The target was the ATPase subunit (GpP) of a terminase from Gammaproteobacteria.

Target sequence: MIQDAFVRQRARQLYWQGYPPAEISRLMGINPNTIYAWKKRDQWDETPPVQRVTQSIDARLIQLTEKQNKTGGDFKEIDLLTRQLKSCMMASRM

Starting minibinder sequence: SEQEELRRASRRFRELVEEEAGEFSEEIRRRIVILGPSEFVAGKGKDVERVFKDTLEFFREIQ

Structure prediction before any mutation:
């Protein structure tokens, strides 16, 4: 079965890149009412720019953590993203 | 294997967050569950409880 959490995060990333919900619906084959519900519930328009970056990193880390049969490159990516995430969070508190 | 250790650590982090991170909002608790296992993989400590404690301290400092 399709992983709905990954689909929802990808739709959010497309929205933050400037795609309107109707176009996201066509590109992903998802009912536009679902896209609008996600946008409203997750407050896609209310997310500050720095949080958009950190939430995108969060999404990738979840994906990598749950991946089966990780490669050495996957572990290196986890390390880099973790460092980047902490750096972003510390900078936003200055 | 390291994959199995990471899976066990992630489950333990979720348990510890529910038991000991009540002072934090739900959003921050979700982030602890993401960052903790990632820090474990990055070699910031070999003990899950130690990494969890350091993770909590990080979030306390940036609030």
């Amino acid at each position: 079965m399709i992983q709905d959490a990954f689909v929802r995060q990808r739709a959010r990333q497309l929205y933050w890149q400037g795609y309107p919900p109707a176009e996201i619906s066509r590109l992903m084959g998802i009912n536009p009412n679902t896209i609008y519900a996600w946008k409203k519930r997750d407050q896609w328009d209310e997310t500050p720019p720095v949080q958009r970056v950190t939430q995108s990193i969060d999404a990738r880390l979840i994906q990598l953590t749950e991946k089966q049969n990780k490669t050495g490159g996957d572990f290196k990516e986890i390390d880099l993203l973790t460092r980047q995430l902490k750096s972003c969070m510390m900078a936003s508190r200055m | 294997s390291e994959q199995e250790e990471l899976r066990r650590a992630s489950r333990r982090f979720r348990e510890l967050v529910e038991e000991e991170a009540g002072e934090f909002s739900e959003e921050i608790r979700r982030r602890i569950v993401i960052l903790g296992p990632s820090e474990f993989v990055a070699g910031k400590g070999k003990d899950v409880e130690r990494v969890f404690k350091d993770t909590l301290e990080f979030f306390r400092e940036i609030q």

The structures and binding effects described here, however plausible, were computed rather than measured.

## Variant 1: S38A

The substitution S38A, in helix 2 of the binder, greatly increased predicted affinity. The starting design had no reliably modelled binding mode, whereas this variant docked with Ala38 grazing target residues Leu61, Thr65, Ile78 and Thr82. A methyl group probably suited these largely nonpolar surroundings better than a hydroxyl, which is costly to bury without a hydrogen-bonding partner. The variant became the parent sequence.

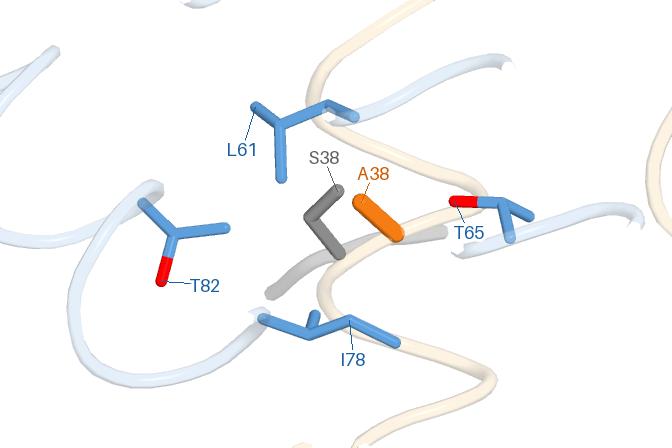
S38A, with the old side chain in gray, the new one in orange, and target residues Leu61, Thr65, Ile78 and Thr82 in blue. In every panel, a dashed line is a polar contact in that particular model; only those that persist from model to model count as bonds in the text.

## Variant 2: F58E

In helix 3, F58E was predicted to weaken binding severely. Phe58 had rested against the target's Lys86 and Met90, and with glutamate no dependable complex emerged. The nearby lysine might seem to invite an acid, but its long hydrocarbon stem can also serve as a packing surface for a ring. Phe58 was retained.

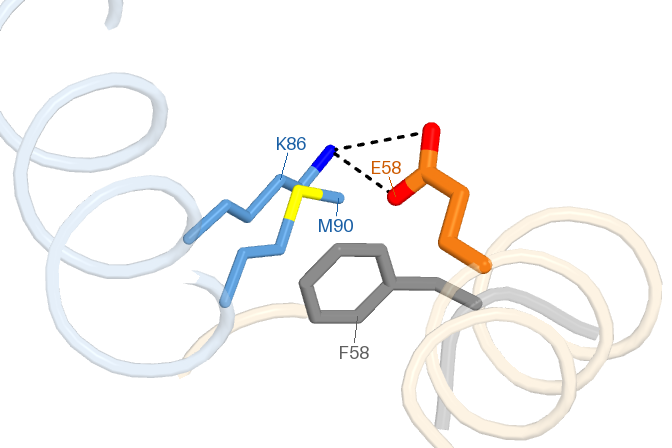
F58E beside target residues Lys86 and Met90.

## Variant 3: I28D

Predicted affinity was higher with I28D, which joined the parent sequence. Ile28, in helix 2, had made no persistent contact with the target, and Asp28 only brushed target Met89. So slight a contact did not by itself explain the gain.

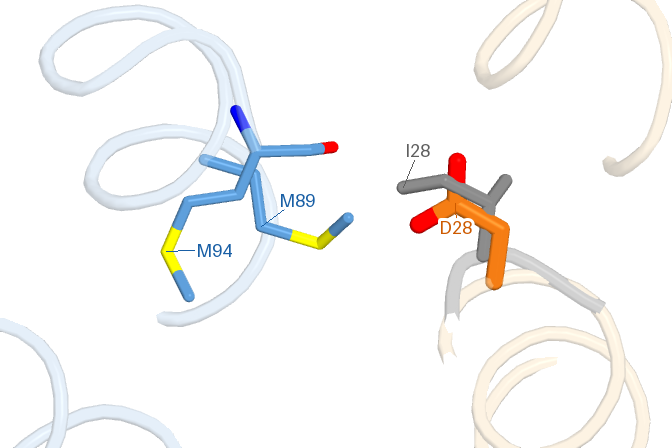
I28D with target residues Met89 and Met94.

## Variant 4: L6M, K44R, F58L and F59Y

Together, L6M, K44R, F58L and F59Y sharply decreased predicted affinity and were discarded. In the parent, Leu6 had packed against target Thr65, Phe58 against target Lys86, Met89 and Met90, and Phe59 against Met89, while the loop residue Lys44 had no regular partner. The variant could not be placed with confidence, and no single substitution could be blamed.

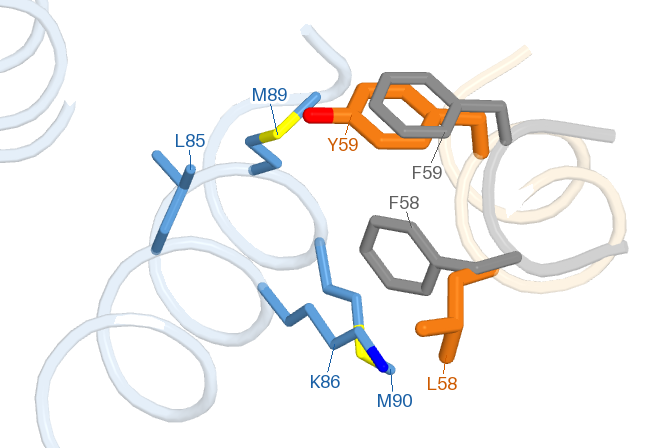
F58L and F59Y, overlaid on the parent's pose, with target residues Leu85, Lys86, Met89 and Met90.

## Variant 5: A38Y

The A38Y variant was expected to be a far weaker binder. Alanine had fitted among the target's Leu61, Thr65, Ile78 and Thr82, but tyrosine left no well-defined complex. Light contact does not necessarily mean spare room, and the bulky ring probably held the helices apart. Ala38 stayed.

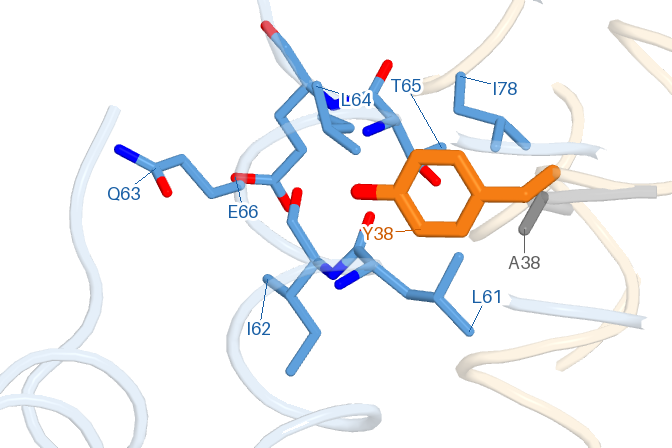
A38Y, overlaid on the parent's pose, with target residues including Leu61, Thr65 and Ile78.

## Variant 6: R31H

R31H, in helix 2, left predicted affinity essentially unchanged. Arg31 had formed a hydrogen bond to target Thr54 and a salt bridge to target Asp58, while lying against Leu85 and Met89. His31 instead hydrogen-bonded to Asp58 and packed against Thr54 and Met89, although binder Phe58 lost its contact with Met89. Another hydrogen-bond donor could apparently stand in for arginine, but the parent kept Arg31.

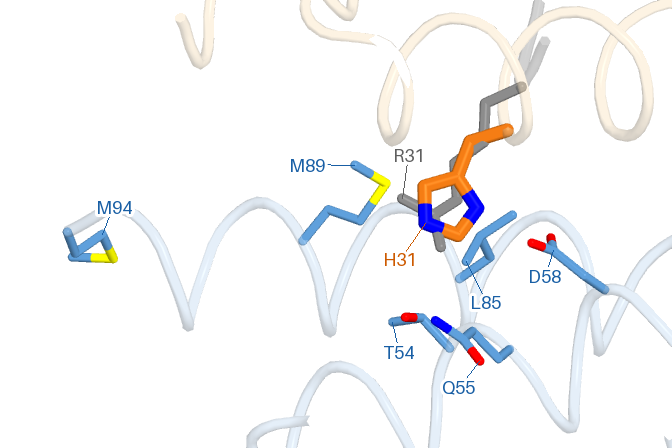
R31H with target residues including Thr54, Asp58, Leu85 and Met89.

## Variant 7: L35Q

A large decrease in predicted affinity followed L35Q, which was not adopted. Leu35, in helix 2, had lain against the target's Thr82 and Lys86, and the variant had no reliable docking arrangement. Glutamine is similar to leucine in size, so its polar amide was the likelier problem.

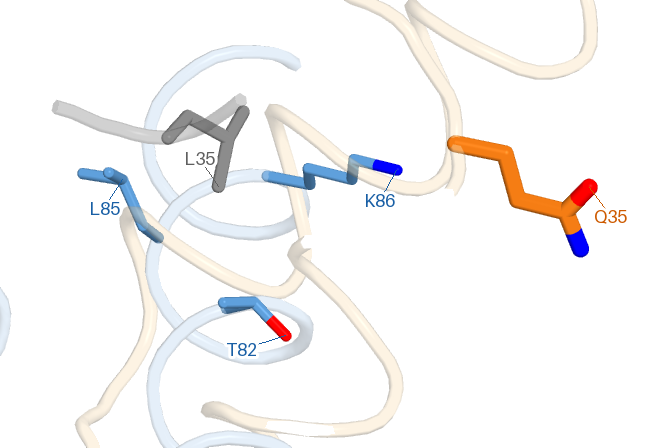
L35Q, superimposed on the parent's pose, with target residues Thr82, Leu85 and Lys86.

## Variant 8: Q3S, L6R, R31E and L35A

The combination of Q3S, L6R, R31E and L35A was expected to reduce affinity greatly and was dropped. All four original residues had touched the target, including Gln3 against target Gln68, and no credible complex remained. R31E would put a negative charge beside target Asp58, and L35A would remove packing surface, but neither effect was tested alone.

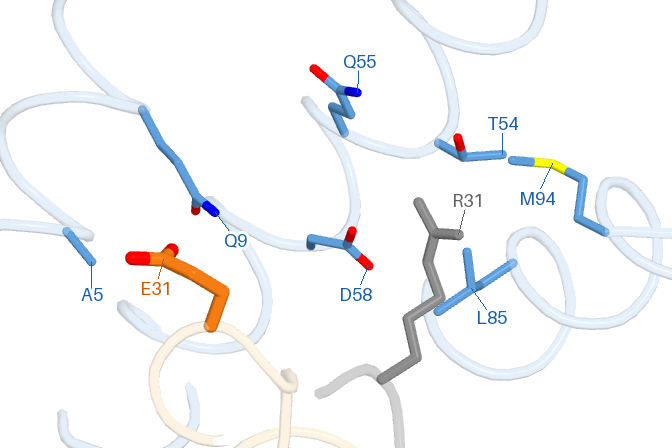
R31E, superimposed on the parent's pose, with target residues including Thr54, Asp58 and Leu85.

## Variant 9: Q3T

With Q3T, predicted affinity stayed about the same. Near the start of helix 1, Gln3 had packed against target Gln68, and Thr3 hydrogen-bonded to that residue instead. The two interactions seemed of similar value, and Gln3 was kept.

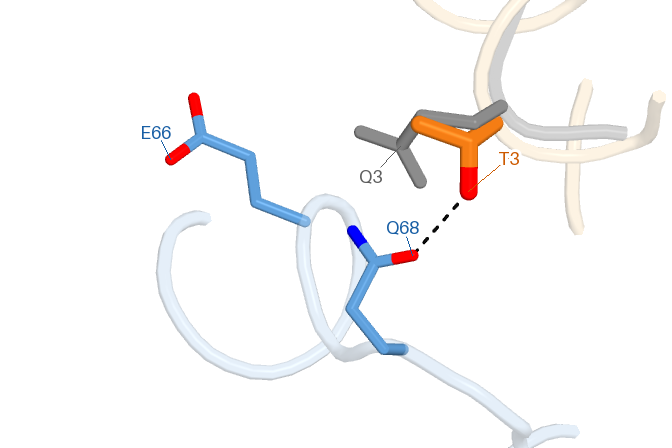
Q3T near target residues Glu66 and Gln68.

## Variant 10: I62S

I62S, at the end of helix 3, was predicted to weaken binding. The binder's Ile62 had packed against target Met89 and Met90, whereas serine only skimmed target Met90 and Arg93. The small polar side chain presumably covered too little of the methionine surface. The parent sequence was unchanged.

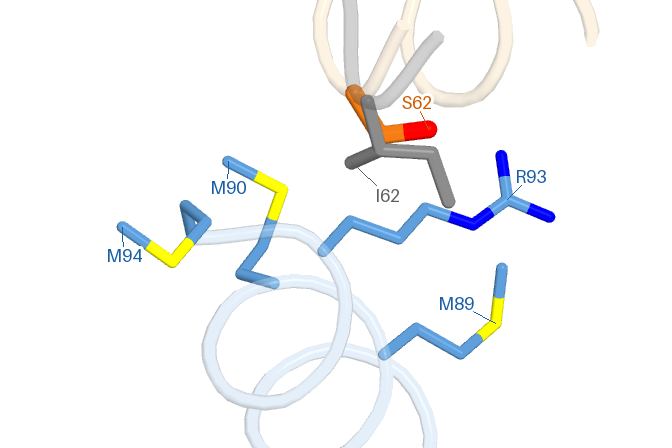
I62S with target residues Met89, Met90, Arg93 and Met94.

## Variant 11: Q3R, A38V, F58K and Q63W

Predicted affinity was much lower when Q3R, A38V, F58K and Q63W were combined, and none was carried forward. In the parent, Gln3 had contacted target Gln68, and the terminal Gln63 had just reached target Arg93. The variant had no trustworthy placement. Crowding at binder position 38 and loss of the ring at 58 were both plausible causes, but could not be separated from the other changes.

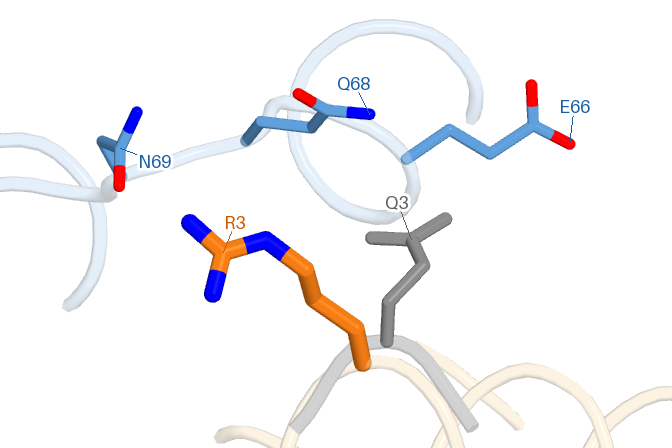
Q3R, overlaid on the parent's pose, with target residues Glu66, Gln68 and Asn69.

## Variant 12: I62Y

The substitution I62Y decreased predicted affinity and was set aside. Tyrosine preserved the contact with target Met89 but packed against target Arg93 in place of Met90. Taken with the serine result, this suggested that the site preferred a medium-sized aliphatic side chain.

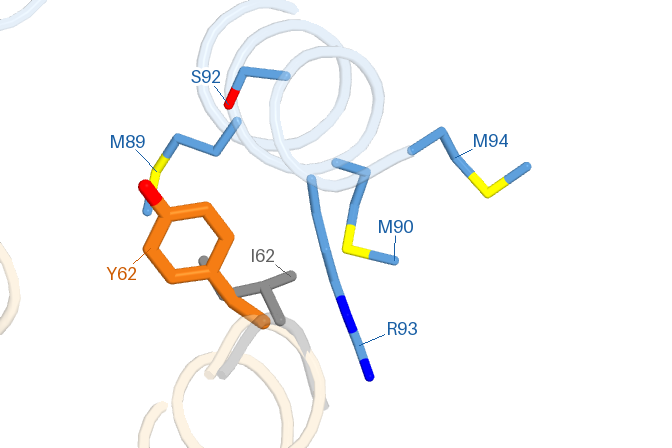
I62Y with target residues including Met89, Met90 and Arg93.

## Variant 13: A42L

A42L, in helix 2, was expected to enhance affinity. Ala42 had reached only Ile78 of the target, whereas leucine also met Phe75 and Asp79. The added nonpolar contact apparently outweighed the loss of packing between binder Glu39 and target Thr82. This variant became the parent sequence.

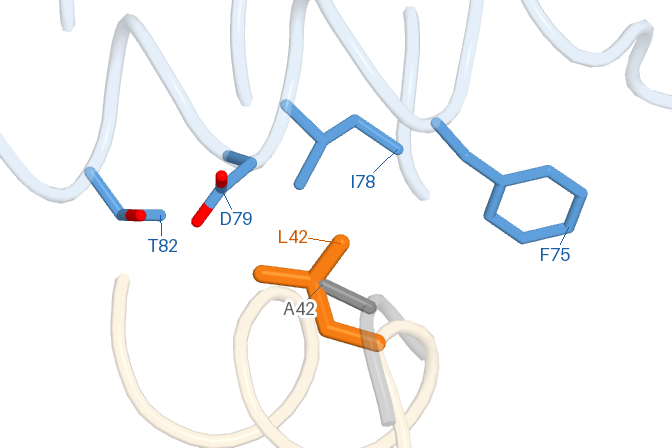
A42L with target residues Phe75, Ile78, Asp79 and Thr82.

## Variant 14: L6V, S10R, L35I and P37V

The set L6V, S10R, L35I and P37V was predicted to strengthen binding, and all four entered the parent sequence. In helix 1, Val6 kept leucine's contact with target Thr65 and added target Glu66. Ser10 had lacked a stable partner, but Arg10 hydrogen-bonded to Thr65 and formed a salt bridge with Glu66. In helix 2, Ile35 packed against target Leu85 and Lys86, where leucine in the preceding parent had met Thr82 and Leu85. Val37 settled against Thr65, which proline had only grazed.

Elsewhere, binder Arg7 paired with Glu66, and binder Glu2 gained a salt bridge to target Lys70 and a hydrogen bond to the backbone of target Asn69. Binder Phe58 and Ile62 lost contact with target Met89 and Met90, respectively. Closer engagement around Thr65 and Glu66 may have produced the gain, but the credit belonged to the set as a whole.

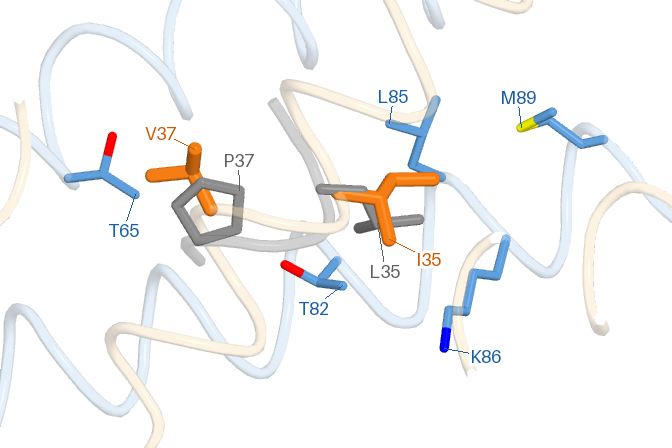
L35I and P37V with target residues including Thr65, Thr82, Leu85 and Lys86.

## Variant 15: F58W

F58W made no appreciable difference to predicted affinity. Tryptophan maintained phenylalanine's packing against target Lys86 and Met90 and extended it to Met89. Either aromatic ring seemed adequate, and the extra contact brought no evident benefit, so Phe58 remained.

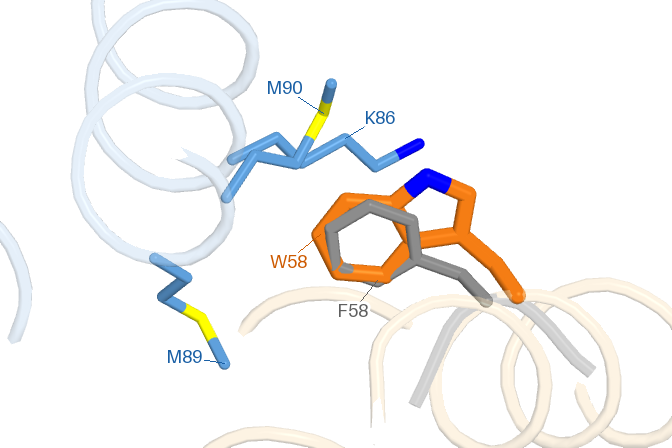
F58W beside target residues Lys86, Met89 and Met90.

## Variant 16: R10Y

The R10Y variant was expected to bind about as strongly as the parent, which kept Arg10. Tyr10 preserved the hydrogen bond to target Thr65, but the salt bridges from binder positions 7 and 10 to target Glu66 disappeared, while binder Glu39 regained contact with target Thr82. Those salt bridges may have contributed little, as is common for pairs exposed to water, or their loss may have been offset.

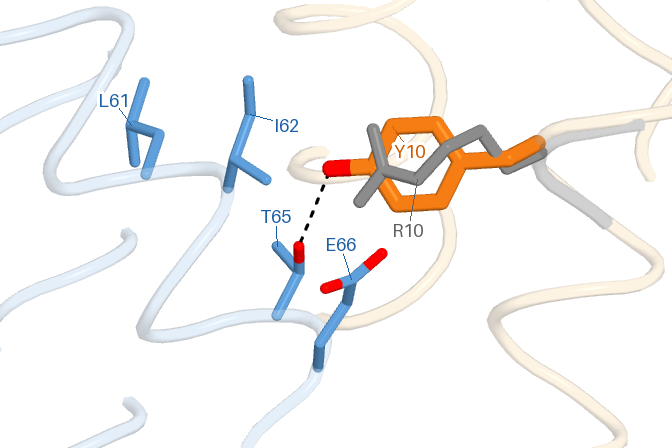
R10Y with target residues Leu61, Ile62, Thr65 and Glu66.

## Variant 17: R10H, L42F, K44A and F58S

Combining R10H, L42F, K44A and F58S lowered predicted affinity greatly, and the variant was rejected. His10 lost the hydrogen bond to target Thr65 and scarcely reached Glu66. Phe42 contacted target Phe75 and Asp79 but not Ile78, Ala44 gave up the salt bridge that lysine had by then formed with Asp79, and Ser58 made no lasting contact. Binder Arg7 also lost its pairing with Glu66, and binder Ile62 shifted from target Met89 to Met90. With such widespread losses, no single cause could be identified.

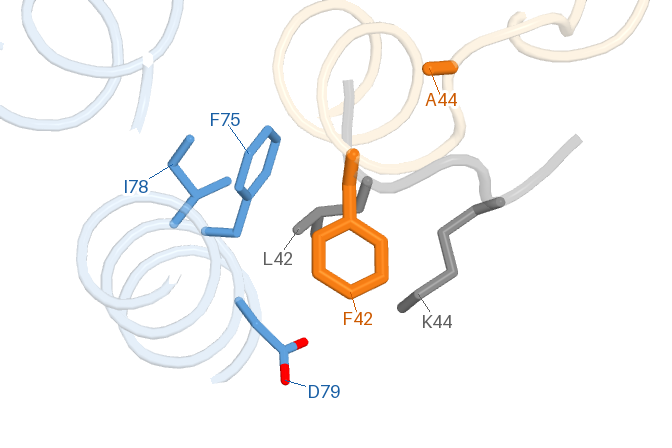
L42F and K44A with target residues Phe75, Ile78 and Asp79.

## The resulting design

Variant 14 was the best design overall, with far higher predicted affinity than the starting sequence and a confidently modelled interface. It carried L6V, S10R, I28D, L35I, P37V, S38A and A42L.

Final sequence: SEQEEVRRARRRFRELVEEEAGEFSEEDRRRIVIIGVAEFVLGKGKDVERVFKDTLEFFREIQ

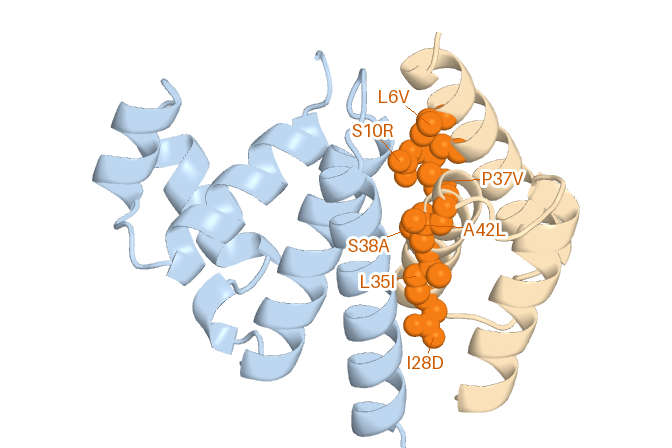
The final complex, with the target in pale blue, the binder in pale orange, and side chains that differ from the start as orange spheres.

## What the predictions favored

The predictions favored a largely nonpolar face on binder helix 2, with side chains sized to their sites: alanine at 38, leucine at 42 against target Phe75 and Ile78, and leucine or isoleucine at 35 near target Leu85 and Lys86. Binder Ile34, Val37 and Val41 completed this face, although none was tested alone. On helix 3, an aromatic ring at 58 and isoleucine at 62 suited the target's Met89 and Met90 patch, which binder Phe59 also contacted.

The surrounding polar positions were more tolerant. Arginine or histidine served at binder position 31 opposite target Asp58, arginine or tyrosine at 10 opposite target Thr65, and glutamine or threonine at 3 opposite target Gln68. Aspartate was preferred to isoleucine at 28, possibly because of the salt bridge to target Arg93 seen in the final model.

The changes to avoid, according to the predictions, were serine or a bulky ring at binder position 38, glutamine at 35, glutamate at 58, and serine or tyrosine at 62. Every variant lacking an aromatic residue at 58 was expected to be a much weaker binder, although only F58E tested that loss in isolation.